# Fitting a minibinder to a NIPSNAP family protein

How can a small helical protein grip a surface that mixes greasy side chains, charges of both signs and exposed backbone? Binding strips water from polar groups, which then need new partners, while nonpolar groups need a close fit. That is the problem this site on a NIPSNAP family containing protein poses for a 67-residue binder.

Target sequence: MRVFQLRTYTLKTPEAAAQYAEIWYAHITSLKAFHIQTHGVFQPLAHERQVIALVSYPENADVPALGAAYMSSDAFRADMAGFDIAMIEKVEETLLGALPASPLQ

Starting binder: MLTREEQLKILKELKDEVKELAKKAGISLYIPLADFAFDMFKNGVQPFEKVKEAFESWIKDLKEQLQ

Computed backbone of the complex, before any changes:
């Protein structure tokens, strides 16, 4: 059973959120090399400064270690090239297990 | 004006604080994010002021989550 993770990024401006949303085209691909699957990338309709991503990790993955391996990779650095890291105001995460009724498993 | 050595010391202390608070708050993504931001300064990709601003913002968030 895969472990899901809901990530919420709050950016300092709507423009930074749009820039970060564009980076997720690259993140979706680069995450695959680390066996991290992207199930959706969203903008809350009531919050123009947020980007929300739902990802999942392989069964039995060390989630913090795999995330760190990804974020230390050349692929991650290439994805983030030209993005002002100070525009990330905060990051929130929730780890999730799929319930039996979930279409995502 | 701060020297590069003084800038590295300040950013290292802030990075370590982000990582310590992230462990307490259980928000693991902040840990490699802090390392990434510090490396951006070290490699000349981002200036001192931007990386310091990022760390201060994340420390504020982490402290609020721990309340």
């Amino acid at each position: 059973m895969r472990v899901f993770q809901l990530r919420t990024y709050t950016l300092k401006t709507p423009e930074a959120a749009a820039q970060y949303a564009e980076i997720w085209y690259a993140h979706i691909t680069s995450l695959k090399a680390f066996h991290i699957q992207t199930h959706g990338v969203f903008q809350p309709l009531a919050h123009e400064r947020q980007v929300i991503a739902l990802v999942s990790y392989p069964e039995n993955a060390d989630v913090p270690a795999l995330g760190a391996a990804y974020m230390s990779s050349d692929a991650f650095r290439a994805d983030m090239a030209g993005f002002d890291i100070a525009m990330i105001e905060k990051v929130e995460e929730t780890l999730l297990g799929a319930l039996p009724a979930s279409p995502l498993q | 004006m701060l020297t590069r050595e003084e800038q590295l010391k300040i950013l290292k202390e802030l990075k370590d604080e982000v990582k310590e608070l992230a462990k307490k708050a259980g928000i693991s993504l902040y840990i490699p994010l802090a390392d990434f931001a510090f490396d951006m300064f070290k490699n000349g990709v981002q200036p001192f002021e931007k990386v310091k601003e990022a760390f201060e913002s994340w420390i504020k968030d982490l402290k609020e989550q721990l309340q």

Every structure and binding change here is computed, not measured. Substitutions are always in the binder, and each variant is compared with its parent, the best design so far.

## 1. Positions 30, 33, 39 and 54

Binder Tyr30 hydrogen-bonds to the backbone of target Val91, Leu33 touches target Met71, Asp39 pairs with target Arg77, and Ala54 meets target Ala86. Does the Tyr30Trp, Leu33Glu, Asp39Glu, Ala54Gly variant enhance binding?

Prediction: No, it greatly reduces binding. No reliable bound structure emerges. Burying a charge beside methionine could be costly, but any of the substitutions may contribute.

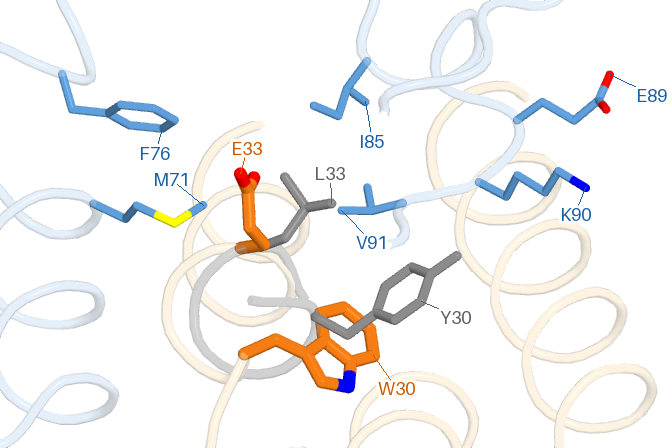
Leu33Glu and Tyr30Trp overlaid on the parent's pose near target Met71 and Val91, with old side chains gray, new ones orange and target residues blue. Each close-up shows one of several predicted models, with close polar atoms joined by dashes; the text counts only contacts that most of the models share.

## 2. Positions 27, 28, 36 and 50

Binder Ile27 and Ser28 contact target Glu93, Phe36 nestles among target Phe76, Arg77, Met80 and Ile85, and Lys50 pairs with target Asp84. What would you expect from Ile27Met, Ser28Glu, Phe36Tyr and Lys50Asp?

Prediction: Expect roughly unchanged binding. Tyr36 keeps the ring's contacts, Met27 also reaches target Glu92, and Glu28 retains only the backbone hydrogen bond to target Glu93. Asp50 faces a like charge, so gains and losses may cancel.

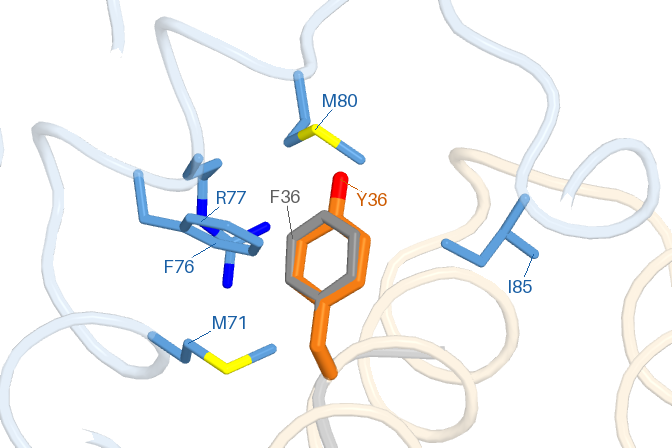
Phe36Tyr among target Phe76, Arg77, Met80 and Ile85.

## 3. Positions 33, 37, 39 and 58

Binder Leu33 touches target Met71, and Asp39 pairs with target Arg77. Ala37 and Trp58 lie against target Ile85, with Trp58 also bonding to the backbone of target Ile88. Do Leu33Phe, Ala37Val, Asp39Gln and Trp58Tyr compromise binding?

Prediction: Yes, severely. The model finds no convincing placement. Crowding or loss of tryptophan's hydrogen bond could be responsible.

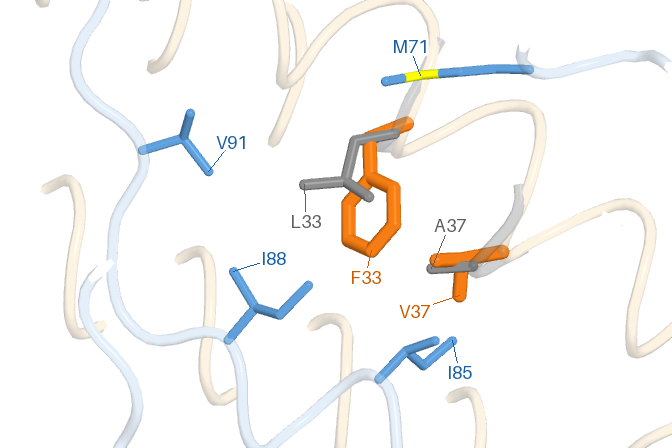
Leu33Phe and Ala37Val near target Met71 and Ile85.

## 4. Position 46

Binder Gln46, in a loop, only grazes target Phe83, Asp84 and Ile85. Does Gln46Met render the binder less effective?

Prediction: No, more effective. Met46 settles against target Ile85, which plausibly suits a nonpolar neighbor better than an amide. The gain comes despite losses elsewhere, including binder Asp39's salt bridge to target Arg77. This variant becomes the parent.

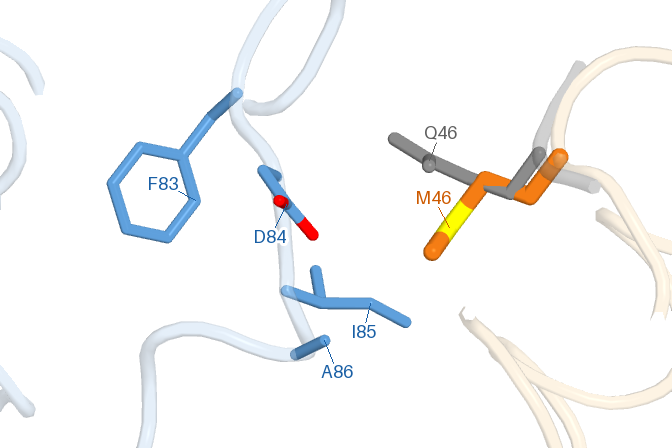
Gln46Met beside target Phe83, Asp84 and Ile85.

## 5. Positions 27, 29, 33 and 36

Binder Ile27 and Leu29 lie against target Val91 and Glu93, with Leu29 also reaching target Arg7. Leu33 touches target Met71, and Phe36 occupies the patch around target Met80. Does the Ile27Lys, Leu29Phe, Leu33Met, Phe36Tyr variant enhance binding?

Prediction: No, it reduces binding sharply. Lys27 finds no steady partner, Tyr36 loses target Met80, and Phe29 trades target Arg7 and Glu93 for Met71. Binder Ser28 also loses its hydrogen bonds to target Glu93, suggesting that the start of the second helix has slipped.

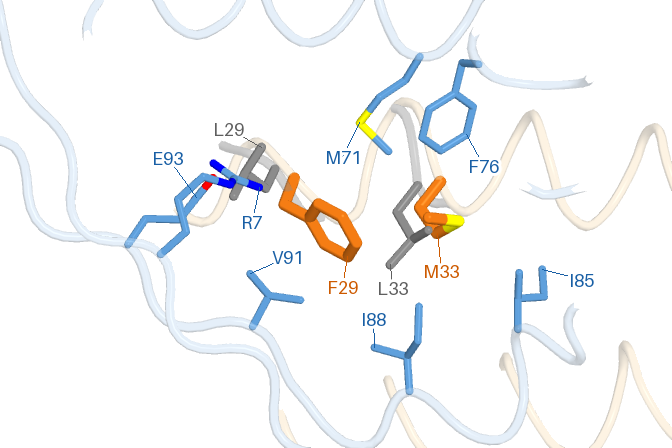
Leu29Phe and Leu33Met near target Arg7, Met71 and Val91.

## 6. Positions 10, 27, 40 and 57

Binder Ile10 and Met40 have no steady target partners, Ile27 touches target Val91 and Glu93, and Ser57 skims target Lys12, Ile88 and Glu89. What would you expect from Ile10Glu, Ile27Val, Met40Leu and Ser57Thr?

Prediction: Expect stronger binding, probably. Leu40 reaches target Ile85, while Thr57 hydrogen-bonds to target Lys12 and rests against it and Glu89. Val27 keeps the old contacts, and Glu10 makes none. Binder Asp61 also gains a salt bridge to target Lys90. No substitution can take sole credit, and all four pass into the new parent.

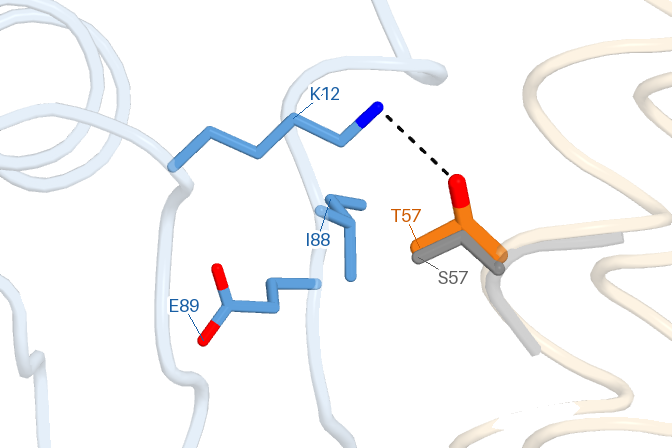
Ser57Thr beside target Lys12, Ile88 and Glu89.

## 7. Position 40

Binder Leu40 rests on target Ile85. Does Leu40Asp compromise binding?

Prediction: No, binding is essentially intact. Asp40 forms a salt bridge with target Arg77, apparently a fair exchange for the nonpolar contact. With no clear gain, the parent keeps leucine.

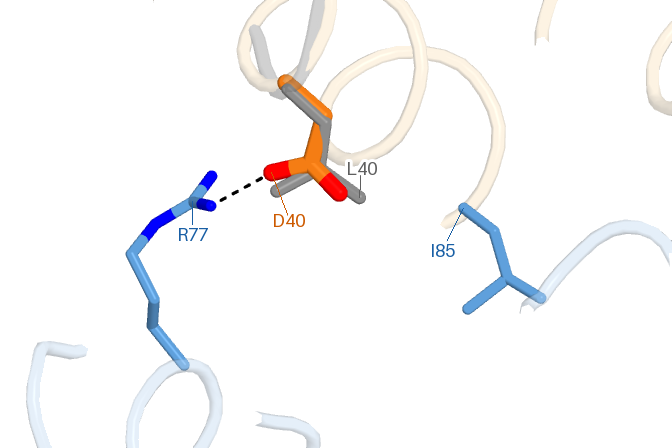
Leu40Asp near target Arg77 and Ile85.

## 8. Position 30

Binder Tyr30 lies against target Val91 and hydrogen-bonds to its backbone. Does Tyr30Val render the binder less effective?

Prediction: Yes, far less effective. Val30 still touches target Val91 but lacks the hydrogen bond, and binder Asp61 loses its own bond to that backbone. Tyrosine's reach and hydroxyl probably help secure this strand.

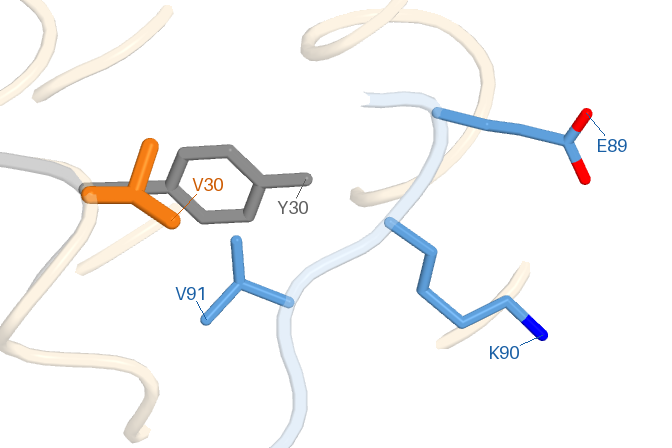
Tyr30Val beside target Lys90 and Val91.

## 9. Positions 27, 30, 40 and 50

Binder Val27 touches target Val91 and Glu93, Tyr30 bonds to the backbone of target Val91, Leu40 meets target Ile85, and Lys50 pairs with target Asp84. Does the Val27Thr, Tyr30His, Leu40Gln, Lys50Trp variant enhance binding?

Prediction: No, it greatly reduces binding. Thr27 nearly loses contact, Gln40 shifts to target Arg77, and Trp50 lies on target Phe83 and Asp84 without a salt bridge. His30 lacks tyrosine's hydrogen bond, a plausible cause, though not an isolated one.

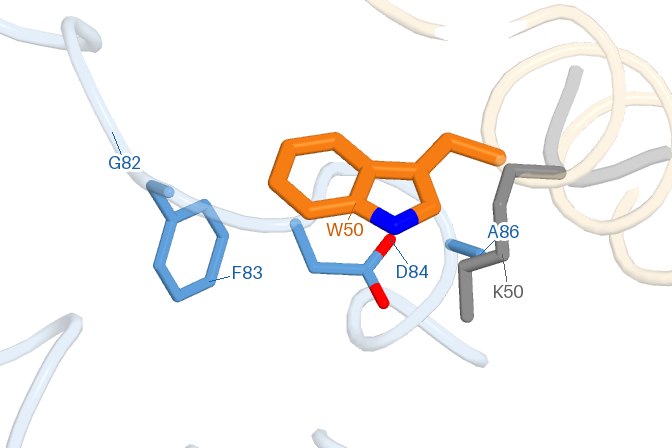
Lys50Trp beside target Phe83 and Asp84.

## 10. Position 61

Binder Asp61 forms a salt bridge with target Lys90 and a hydrogen bond to the backbone of target Val91. What would you expect from Asp61Trp?

Prediction: Expect weaker binding, likely. Trp61 lies against target Lys90 and Glu92 but makes neither polar link. Binder Glu64 also loses its salt bridge to target Lys90, and Gln65 its bond to target Val91. A bulky ring may suit this polar spot poorly.

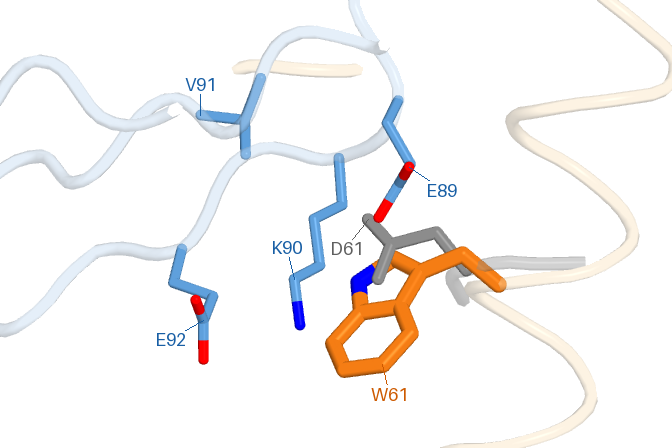
Asp61Trp beside target Lys90, Val91 and Glu92.

## 11. Positions 27, 29, 35 and 65

Binder Val27 and Leu29 touch target Val91 and Glu93, and Leu29 also meets target Arg7. Asp35 has no steady partner, while Gln65 bonds to the backbone of target Val91. Do Val27Ile, Leu29Ser, Asp35Glu and Gln65Arg compromise binding?

Prediction: Yes, binding is compromised. Ser29 hydrogen-bonds to target Arg7 and Glu93 but gives up leucine's packing, and Ile27 loses target Val91. Arg65 keeps the backbone bond yet brings positive charge near target Lys90, whose salt bridges to the binder vanish. Lost packing and repulsion may both matter.

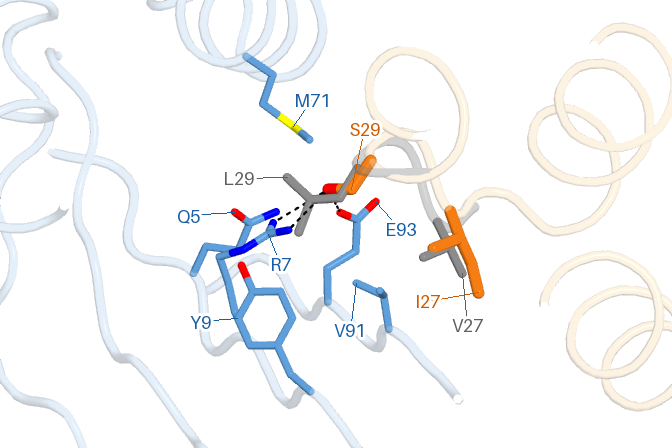
Leu29Ser and Val27Ile near target Arg7, Val91 and Glu93.

## 12. Position 61

Binder Asp61 links to target Lys90 and the backbone of target Val91. Does Asp61Ser render the binder less effective?

Prediction: No, about equally effective, and the parent stays. Ser61 bonds to the backbone of target Glu89 and still touches target Lys90. Binder Glu64 and Gln65 lose their links, as they do with tryptophan, so that earlier penalty more likely reflects bulk or the lack of a replacement hydrogen bond.

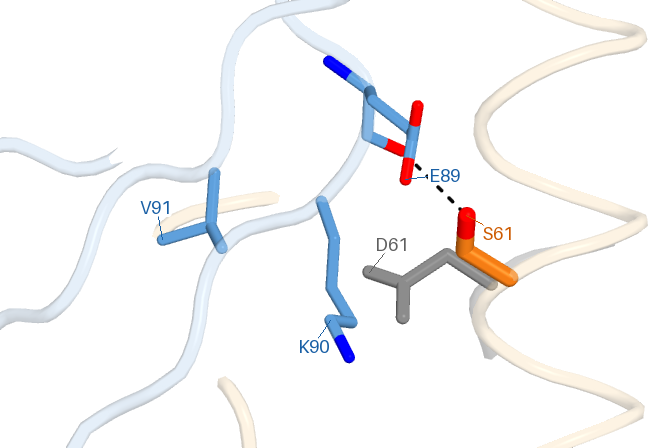
Asp61Ser beside target Glu89, Lys90 and Val91.

## 13. Positions 30, 32, 50 and 61

Binder Tyr30 and Asp61 bond to the backbone of target Val91, Pro32 fits against target Ala68 and Met71, and Lys50 pairs with target Asp84. Does the Tyr30Arg, Pro32Tyr, Lys50Tyr, Asp61Phe variant enhance binding?

Prediction: No, it reduces binding drastically. No trustworthy complex is found, so contacts cannot explain the result. Losing Tyr30 and crowding the target's helix at binder position 32 are both candidates.

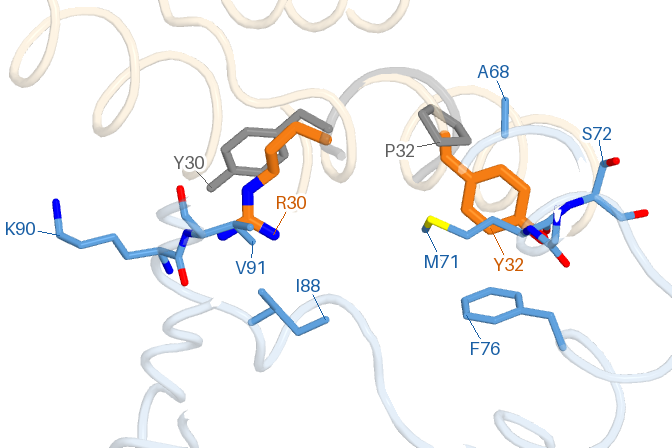
Pro32Tyr and Tyr30Arg overlaid on the parent's pose near target Ala68, Met71 and Val91.

## 14. Positions 28, 29, 50 and 54

Binder Ser28 and Leu29 both hydrogen-bond to target Glu93, Lys50 pairs with target Asp84, and Ala54 touches target Ala86. What would you expect from Ser28Gly, Leu29Tyr, Lys50Glu and Ala54Val?

Prediction: Expect much weaker binding, likely. The binder's position becomes uncertain. Glycine might loosen the start of the helix, and tyrosine or valine might not fit. Charge reversal at position 50 is a less compelling explanation, since variant 2 tolerates one.

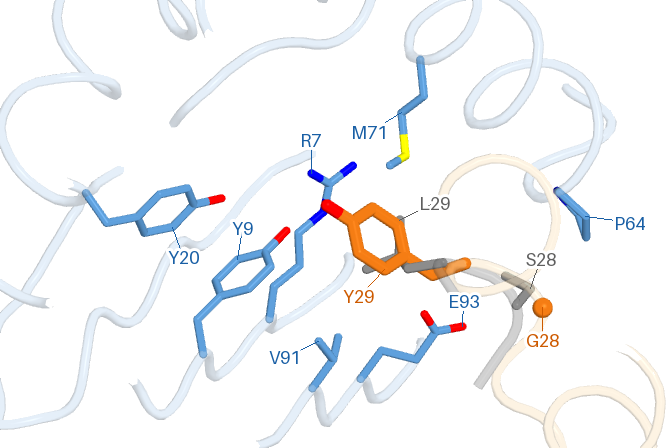
Leu29Tyr and Ser28Gly overlaid on the parent's pose near target Arg7, Pro64 and Glu93.

## 15. Position 39

In the parent, binder Asp39 only brushes target Arg77. Does Asp39Ser compromise binding?

Prediction: No, binding stays about the same. Ser39 hydrogen-bonds to target Arg77, perhaps adding little because water competes for such partners. The parent is retained.

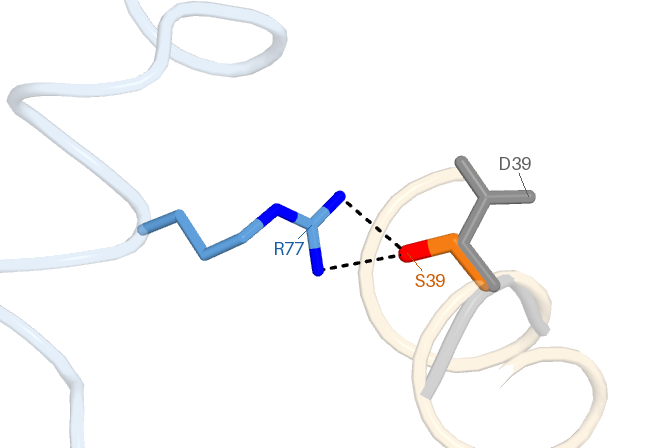
Asp39Ser beside target Arg77.

## 16. Position 30

Binder Tyr30 both touches target Val91 and bonds to its backbone. Does Tyr30Met render the binder less effective?

Prediction: Yes, less effective. Met30 keeps the contact without the hydrogen bond, and binder Asp61 and Gln65 also release that backbone. The penalty is milder than with valine, perhaps because the longer side chain fills more of the ring's space.

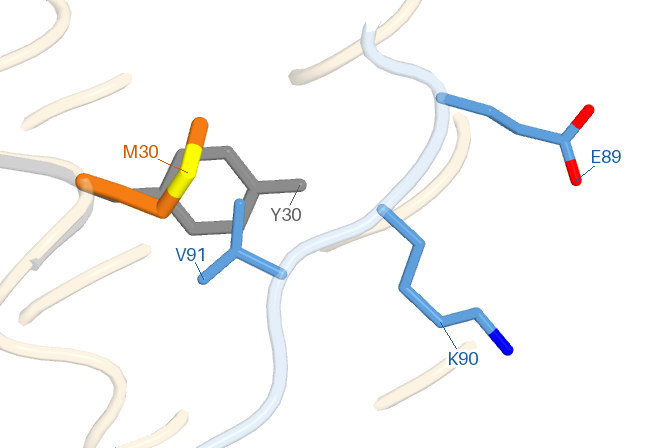
Tyr30Met beside target Lys90 and Val91.

## 17. Positions 27, 29, 37 and 65

Binder Val27 and Leu29 lie against target Val91 and Glu93, Ala37 grazes target Ile85, and Gln65 bonds to the backbone of target Val91. Does the Val27Ala, Leu29Ser, Ala37Gly, Gln65Met variant enhance binding?

Prediction: No, it reduces binding. Ala27, Gly37 and Met65 hardly reach the target, while Ser29 again swaps packing for hydrogen bonds to target Arg7 and Glu93. Thinner coverage of target Val91 is a plausible shared cause.

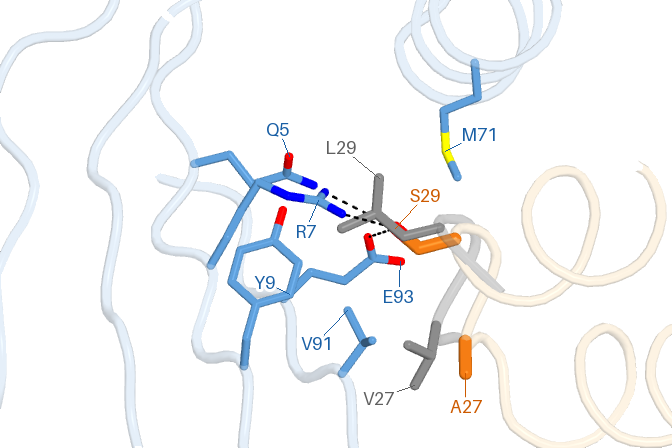
Leu29Ser and Val27Ala near target Arg7, Val91 and Glu93.

## The resulting design

Variant 6 is the best overall, carrying Ile10Glu, Ile27Val, Met40Leu, Gln46Met and Ser57Thr. It is predicted to bind far better than the start, with a confidently modelled interface.

Final binder: MLTREEQLKELKELKDEVKELAKKAGVSLYIPLADFAFDLFKNGVMPFEKVKEAFETWIKDLKEQLQ

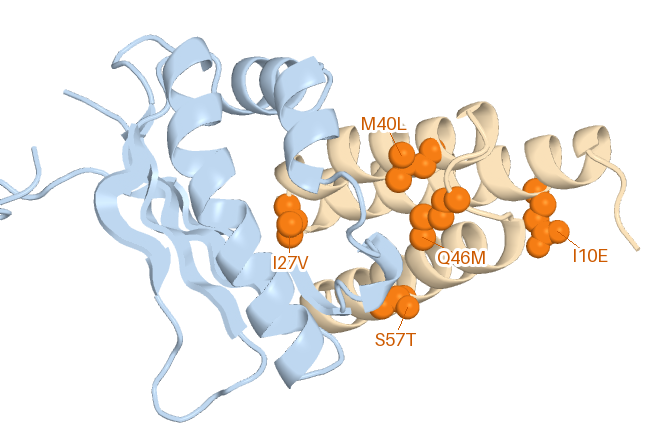
The final complex, with the target pale blue, the binder pale orange and side chains that differ from the start as orange spheres.

## What this target wants

The predictions favor a binder that covers the target's strand around Val91 while satisfying its backbone. Binder Tyr30 does both, and neither valine nor methionine replaces it. Val27 and Leu29 add nonpolar packing, while Ser28 and the backbone of Leu29 hold target Glu93. Every replacement of Leu29 fares worse, though always alongside other substitutions.

They also favor nonpolar coverage of target Ile85, where binder Met46 gives the only isolated gain, beside Phe36, Leu40 and Trp58. Binder Pro32 and Leu33 cover target Met71, and Thr57 engages target Lys12, but their individual contributions are untested.

Salt bridges appear more negotiable. Binder position 39 accepts aspartate or serine, position 40 leucine or aspartate, and position 61 a small polar side chain. The predictions argue against removing Tyr30 or putting a bulky ring at position 61 and, more tentatively, against trading Leu29's packing for hydrogen bonds or placing positive charge beside target Lys90.